# An antibody Fv against chorismate mutase

The binder covers a largely helical surface of a Bacillota chorismate mutase, where methionines and charged side chains lie beside exposed loops. All structures and binding outcomes here come from computation, not experiment.

Target: MITVGIRGAITVEKNTKECIFASTKELVSEIMKQNNLKEQDIASIIFTATPDLDAAFPAAAVREMGLNEAALLDAVEMNVKSSMPRVIRVLMHVNVKEGFKPKHIYLKEAVKLRSDMFCKK

Starting Fv: VH: EVKLQQSGAELARPGTSVKLSCKASGYDFSVSIVQWIKQRPGQGLEWIGAVNIFFDTTRFSQKFKGKATLTADKSSSTAYMQLSSLSSEDSAVYFCARPDFDSSDSPYGAFAYWGQGTSVTVSA VL: DIVMTQSQKFMSTSIGDRVSITCKASQNINNALAWYQQKPGQSPKLLIYSASNRYTGVPDRFIGSESGTDFTLTISNMQSEDLADYFCQQYRNKFSAFGAGTKLELK

Predicted starting complex, target first:
């Protein structure tokens, strides 16, 4: 068993609890699906939100989806000029078998934050 | 707005089964939890169990293991509870409920949203 | 298993009174305690969560407090619409439990 970091990001349409929760659940559920994760594989999740997202805690959305055992932390993202607004980022630490290859997940406008990734039809 | 709409009253005979429904709207049902609670006439509230829709898992109070089966249908945003081997002790109002969270400090939450309840009457 | 005890099944009160309803947990639950109000024929309504936080829309006269494993719901300036059953609930772990309830009645 080894510990691996998985990254992700998603944009949020509006600074409301409803939108923050919906985007957070979408991102976390997609990370788990694409990486074939079970709840017990997850050691911790660290969320950052850009300063313009202050209506709710992203980690509370994860409790609402029933992820009860993982350690969760919310933080404010670095407020760098010209950075993308209304972004939730994730760093997820998982315990998995050796040879596991993480799939990093970037959704909505956050797909632009991963230059080696192109979304096409 | 969050709403939980429960199915109508049930009249059943001893030894049969009933299946109650709880239809959710106003949020993403597929990444949520539904709680079930029993209340006999003039009695208090008993927690039956919960279904986690995302993980497709269930938890039950020990008293209700083997009595209740909890399922969900993501496409219709509906949770179900089946009660088996009905007896007069199963005559009650049954509620579905959903937690709400303000923070991640507690892994479990208080039940902020309740359905209107479904009355089940078991008689010969 | 965590047992929630509401030792007072009934309480007689008058409009304008200060009323305190108690609930005791069988072990430490931190502040994972909720209070619900239920009127006849209705669903329970969340009043207090995290032992002392009022839920949205709950009047200021409803006050939750805790001391160790002892929890109290206080209604200051009792109103006629406050005549109801009151239940405590612990949600500390994956198995929830309710107290047996306390019914407020007029003298």
């Amino acid at each position: 068993m080894i510990t691996v970091g998985i990254r992700g990001a998603i944009t949020v349409e509006k600074n409301t609890k409803e939108c923050i929760f919906a985007s957070t659940k979408e991102l976390v559920s997609e990370i788990m699906k694409q990486n074939n994760l079970k709840e017990q594989d997850i050691a911790s999740i660290i969320f950052t939100a850009t300063p313009d997202l202050d209506a709710a805690f992203p980690a509370a959305a994860v409790r609402e989806m029933g992820l009860n055992e993982a350690a969760l932390l919310d933080a404010v993202e670095m407020n760098v000029k010209s950075s993308m607004p209304r972004v939730i980022r994730v760093l997820m630490h998982v315990n998995v078998k050796e040879g596991f290859k993480p799939k990093h997940i970037y959704l909505k406008e956050a797909v632009k934050l991963r230059s080696d990734m192109f979304c096409k039809k | 707005e969050v709403k939980l709409q429960q199915s109508g009253a049930e009249l059943a005979r001893p030894g049969t089964s009933v299946k109650l429904s709880c239809k959710a709207s106003g949020y993403d049902f597929s990444v949520s939890i539904v709680q079930w609670i029993k209340q006999r006439p003039g009695q208090g509230l008993e927690w039956i169990g919960a279904v986690n829709i995302f993980f497709d898992t269930t938890r039950f109070s020990q008293k209700f293991k083997g009595k209740a089966t909890l399922t969900a249908d993501k496409s219709s945003s509906t949770a179900y509870m089946q009660l088996s081997s009905l007896s007069s002790e199963d005559s009650a109002v049954y509620f579905c409920a959903r937690p709400d969270f303000d923070s991640s400090d507690s892994p479990y939450g208080a039940f902020a949203y309740w359905g209107q309840g479904t009355s089940v009457t078991v008689s010969a | 298993d965590i047992v929630m005890t509401q030792s007072q099944k009934f309480m007689s009160t008058s409009i304008g009174d200060r009323v305190s309803i108690t609930c005791k947990a069988s072990q430490n639950i931190n502040n994972a305690l909720a209070w619900y109000q239920q009127k006849p024929g209705q669903s329970p309504k969340l009043l207090i969560y995290s032992a002392s936080n009022r839920y949205t829309g709950v009047p200021d006269r409803f006050i939750g407090s805790e001391s160790g494993t002892d929890f109290t719901l206080t209604i200051s300036n009792m109103q006629s619409e406050d005549l109801a059953d009151y239940f405590c609930q612990q949600y500390r772990n994956k198995f929830s439990a309710f107290g047996a309830g306390t019914k407020l009645e007029l003298k």

Numbering is sequential along each chain. Binder residues are marked heavy or light, and unmarked residues are the target's.

## Trial 1

Q: What does heavy S103->L do in CDR-H3?

A: Predicted affinity falls sharply, and no reliable pose emerges. The serine only grazes F57, A60 and R63, so leucine may be too bulky for the space.

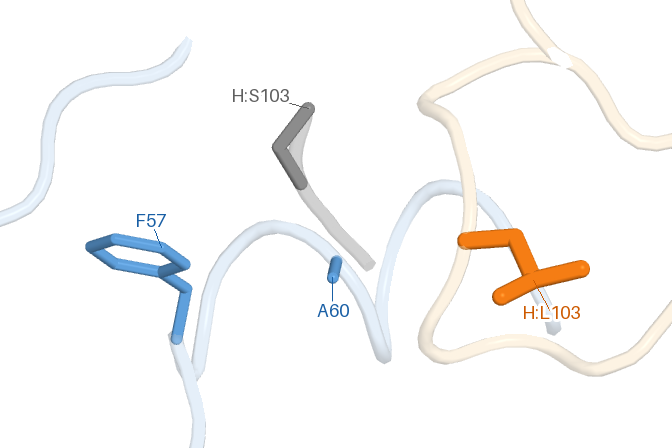
Heavy S103->L overlaid on the earlier pose near F57 and A60, with the old side chain gray, the new orange and the target blue. In every panel, a dashed line is a polar contact in that particular model; the discussion ignores those that don't recur across predictions.

## Trial 2

Q: How do heavy F55->Y in CDR-H2 and P107->F in CDR-H3 fare?

A: The pair is computed to be very unfavorable, leaving the pose uncertain. Heavy F55 originally rests against M32, E39 and L67, and heavy P107 against R63 and N68. Either a buried hydroxyl or a large new ring could be responsible.

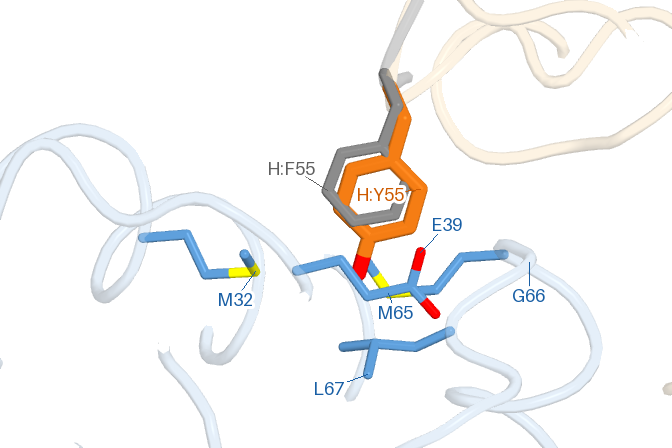
Heavy F55->Y overlaid on the earlier pose near M32, E39 and L67.

## Trial 3

Q: What follows from heavy V31->L in CDR-H1 with T57->N in CDR-H2?

A: Predicted affinity rises, making this the current lead. Leucine keeps valine's contacts with K25 and M65 and also reaches S29. Heavy N57 brushes E39, where threonine had no lasting contact, and heavy F55 adds G66. Fuller coverage may help, though neither mutation is tested alone.

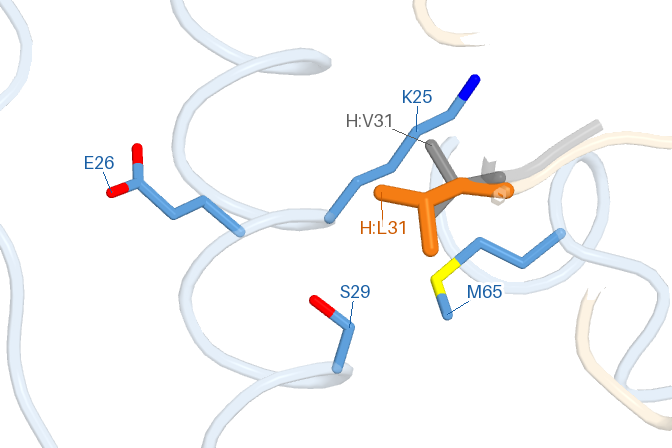
Heavy V31->L beside K25, S29 and M65.

## Trial 4

Q: What about heavy L31->I, F54->K and R98->Y, one in each heavy CDR?

A: The variant is predicted to bind far worse and has no dependable pose. It reshapes the side chain against K25, puts a charge where a ring covered S29, M32 and M65, and removes a salt bridge to E64. Any of these could contribute.

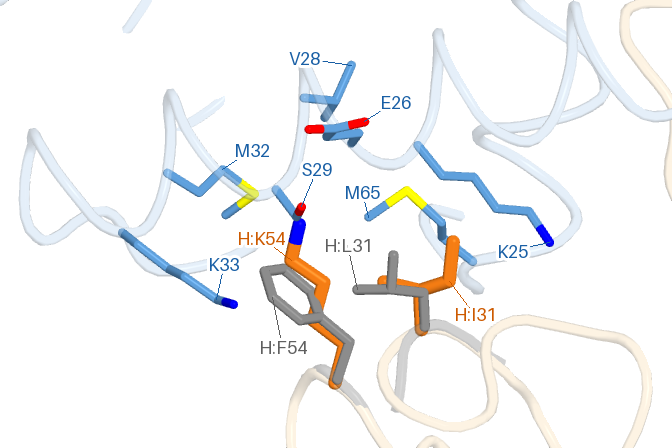
Heavy L31->I and F54->K overlaid on the earlier pose near K25, S29, M32 and M65.

## Trial 5

Q: How does CDR-H3 take heavy P99->R and F101->L?

A: Predicted affinity holds about level, so neither is kept. Arginine, like proline, only skims E64. Leucine loses phenylalanine's contact with A60 but still lies against R63 and E64, and its backbone hydrogen-bonds to E64 as well as K17. The ring appears dispensable here.

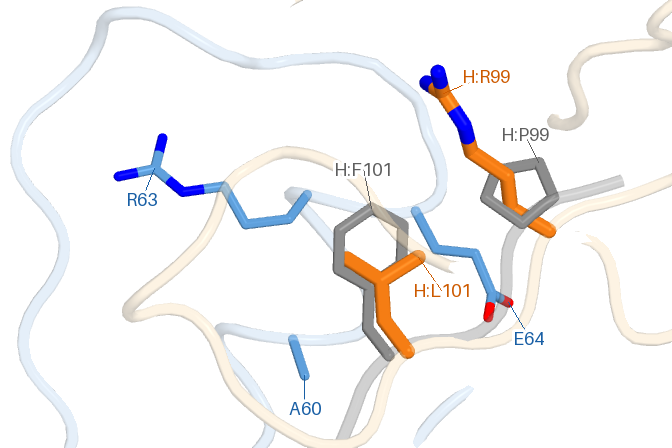
Heavy F101->L and P99->R near A60, R63 and E64.

## Trial 6

Q: And heavy F101->L with S106->D and Y108->T, all in CDR-H3?

A: This variant is less likely to bind, by the model. Heavy L101 makes the same contacts as in trial 5, which casts suspicion on its companions. Aspartate loses serine's light touch on R63, and the short threonine gives up tyrosine's packing against N68.

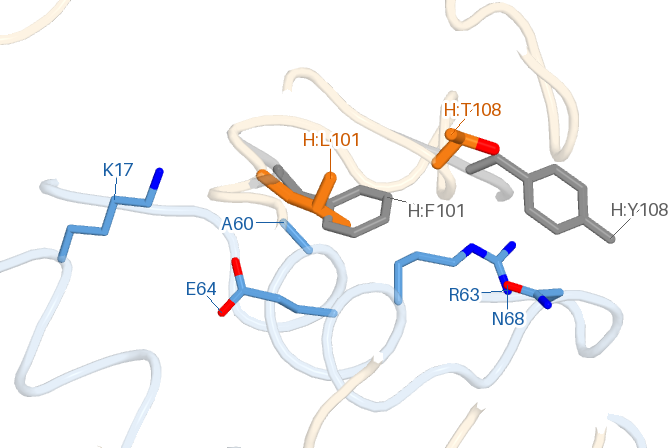
Heavy F101->L and Y108->T near K17, R63, E64 and N68.

## Trial 7

Q: What comes of heavy F55->V in CDR-H2 and S104->G in CDR-H3?

A: Predicted binding scarcely changes, and the current lead stays. Valine retains E39 but loses M32, G66 and L67. Glycine keeps the backbone hydrogen bond to R63 while losing A59 and L72. Heavy F54 picks up L67, perhaps offsetting some of the loss.

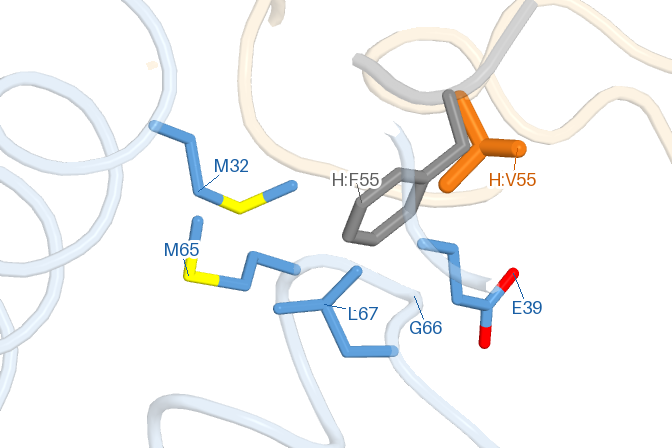
Heavy F55->V near M32, E39, G66 and L67.

## Trial 8

Q: What does heavy P107->R do alone in CDR-H3?

A: It is computed to be roughly neutral and is set aside. Proline sits against R63 and N68. Arginine adds a backbone hydrogen bond to N68 and a salt bridge to E69, but repulsion from nearby R63 may cancel the benefit.

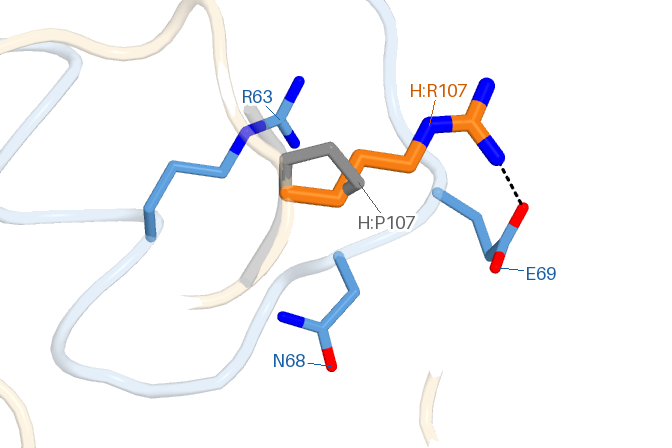
Heavy P107->R among R63, N68 and E69.

## Trial 9

Q: What if heavy P107->R comes with light Y55->F in CDR-L2?

A: Predicted affinity is about unchanged, so the current lead stands. Arginine again bonds with N68 and E69, while neither ring at light 55 steadily touches the target. No close approach to R63 appears this time, so repulsion seems an incomplete explanation for trial 8.

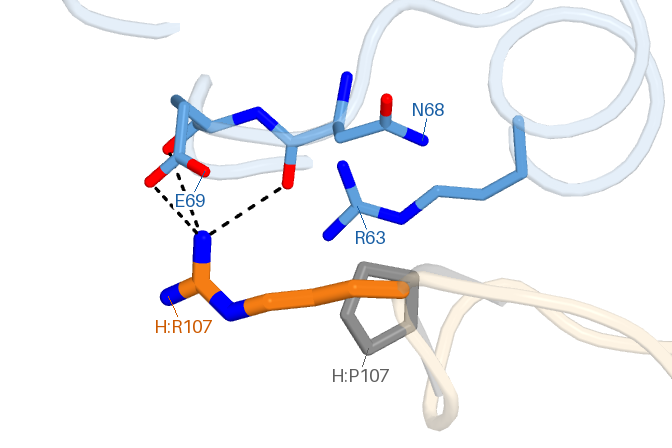
Heavy P107->R beside R63, N68 and E69.

## Trial 10

Q: How do heavy N52->S and N57->R fare in CDR-H2?

A: The pair is predicted to bind better and becomes the current lead. Serine gives up asparagine's hydrogen bond to the G66 backbone. Arginine takes over that bond, adds another to N68, and turns a faint contact with E39 into a salt bridge. The smaller residue may make room for its neighbor, though their effects are not separated.

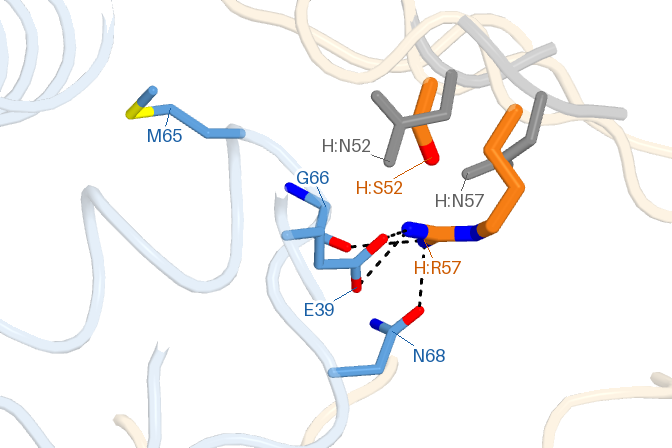
Heavy N57->R and N52->S near E39, M65, G66 and N68.

## Trial 11

Q: What happens with heavy S32->L, R59->K and D100->S, one in each heavy CDR?

A: Predicted affinity drops steeply, and all three are discarded. Leucine only skims E64, much as serine did, and lysine gains just a faint touch on N68. Removing the aspartate relieves a like-charge approach to E64 but breaks the salt bridge to K17, a plausible though unproven cause.

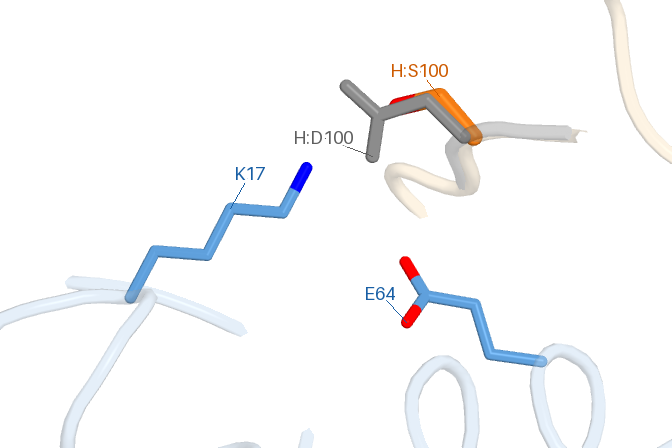
Heavy D100->S near K17 and E64.

## Trial 12

Q: What about heavy S32->Y in CDR-H1 with S103->G and P107->R in CDR-H3?

A: The set is computed to be favorable and becomes the current lead. Tyrosine lies against E64, which serine hardly reached. Glycine forms a backbone-to-backbone hydrogen bond with F57, consistent with the tight space inferred in trial 1. Arginine trades proline's packing for a bond to the N68 backbone, with R63's like charge nearby. Heavy I33 also bonds to the E64 backbone, and heavy F101 reaches F21. No single mutation can be credited.

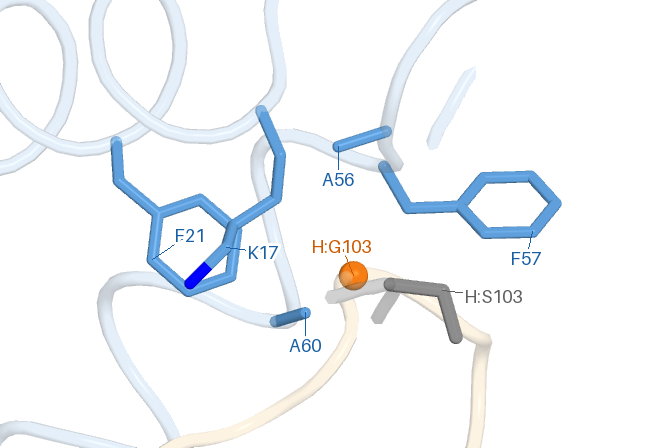
Heavy S103->G near F21, F57 and A60, with the old binder overlaid on the new pose.

## Trial 13

Q: What follows from heavy R59->P in CDR-H2 with F101->V and S104->F in CDR-H3?

A: By the model, this variant is far less likely to bind, and it is dropped. Proline loses a faint contact with N68. Valine loses packing on F21, R63 and E64, plus the backbone bond to K17. Heavy F104 settles against F57, which serine only brushed, but heavy G103 and D105 lose their hold there, suggesting a displaced loop.

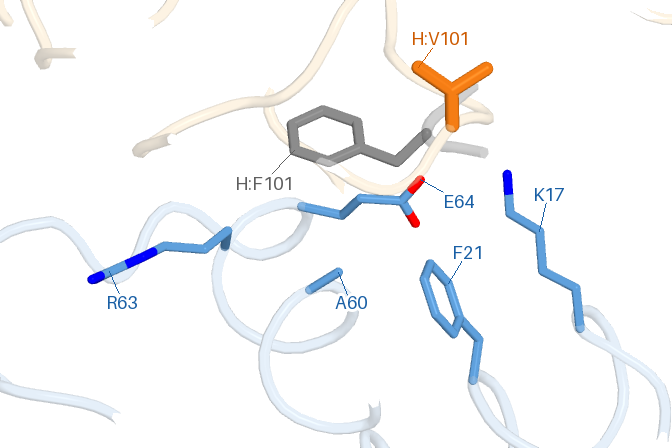
Heavy F101->V near K17, F21, R63 and E64.

## Trial 14

Q: What does heavy R57->N do in CDR-H2?

A: Predicted affinity rises, and the mutation is kept. Arginine's only steady contact in the current lead is its salt bridge to E39. Asparagine hydrogen-bonds to E39, N68 and the G66 backbone, while heavy R59 replaces heavy R107 as a partner for N68. The compact amide seems to suit these surroundings better than when it only brushed E39 in trial 3.

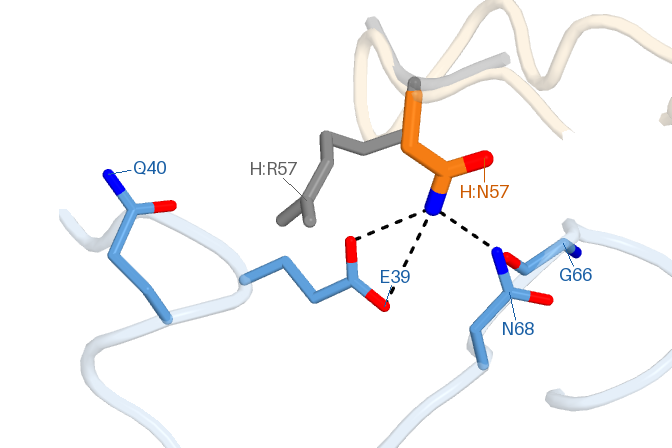
Heavy R57->N among E39, G66 and N68.

## The final design and what the target wants

The best design comes from trial 14 and is predicted, with a confident interface, to bind far better than the start. It carries heavy V31->L, S32->Y, N52->S, T57->N, S103->G and P107->R.

Final Fv: VH: EVKLQQSGAELARPGTSVKLSCKASGYDFSLYIVQWIKQRPGQGLEWIGAVSIFFDNTRFSQKFKGKATLTADKSSSTAYMQLSSLSSEDSAVYFCARPDFDGSDSRYGAFAYWGQGTSVTVSA VL: DIVMTQSQKFMSTSIGDRVSITCKASQNINNALAWYQQKPGQSPKLLIYSASNRYTGVPDRFIGSESGTDFTLTISNMQSEDLADYFCQQYRNKFSAFGAGTKLELK

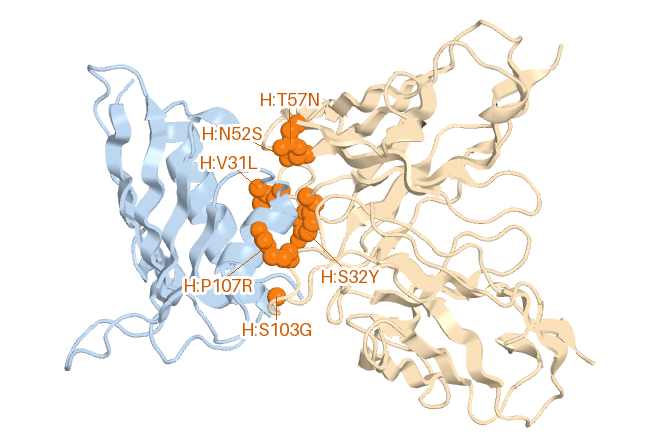
The final complex, with the target pale blue, the binder pale orange and side chains changed from the start as orange spheres.

The predictions favor an interface carried by the heavy chain, with light K94 adding a salt bridge to E69. Leucine at heavy 31 covers K25, and tyrosine at heavy 32 covers E64. Hydrophobic side chains at heavy 54 and 55 cover M32 and M65, although valine is tolerated at heavy 55 in one pairing. Small polar residues at heavy 52 and 57 supply hydrogen bonds to M65, G66, E39 and N68.

In CDR-H3, the predictions favor aspartate at heavy 100 facing K17, a sizeable hydrophobe at heavy 101, glycine at heavy 103 beside F57, and tyrosine at heavy 108. Arginine at heavy 107 offers no clear gain alone.

The clearest thing to avoid is bulk at heavy 103. Other warnings come only from combined mutations and are less certain: lysine at heavy 54, tyrosine at heavy 55 or 98, phenylalanine at heavy 104 or 107, and small replacements at heavy 100, 101 or 108.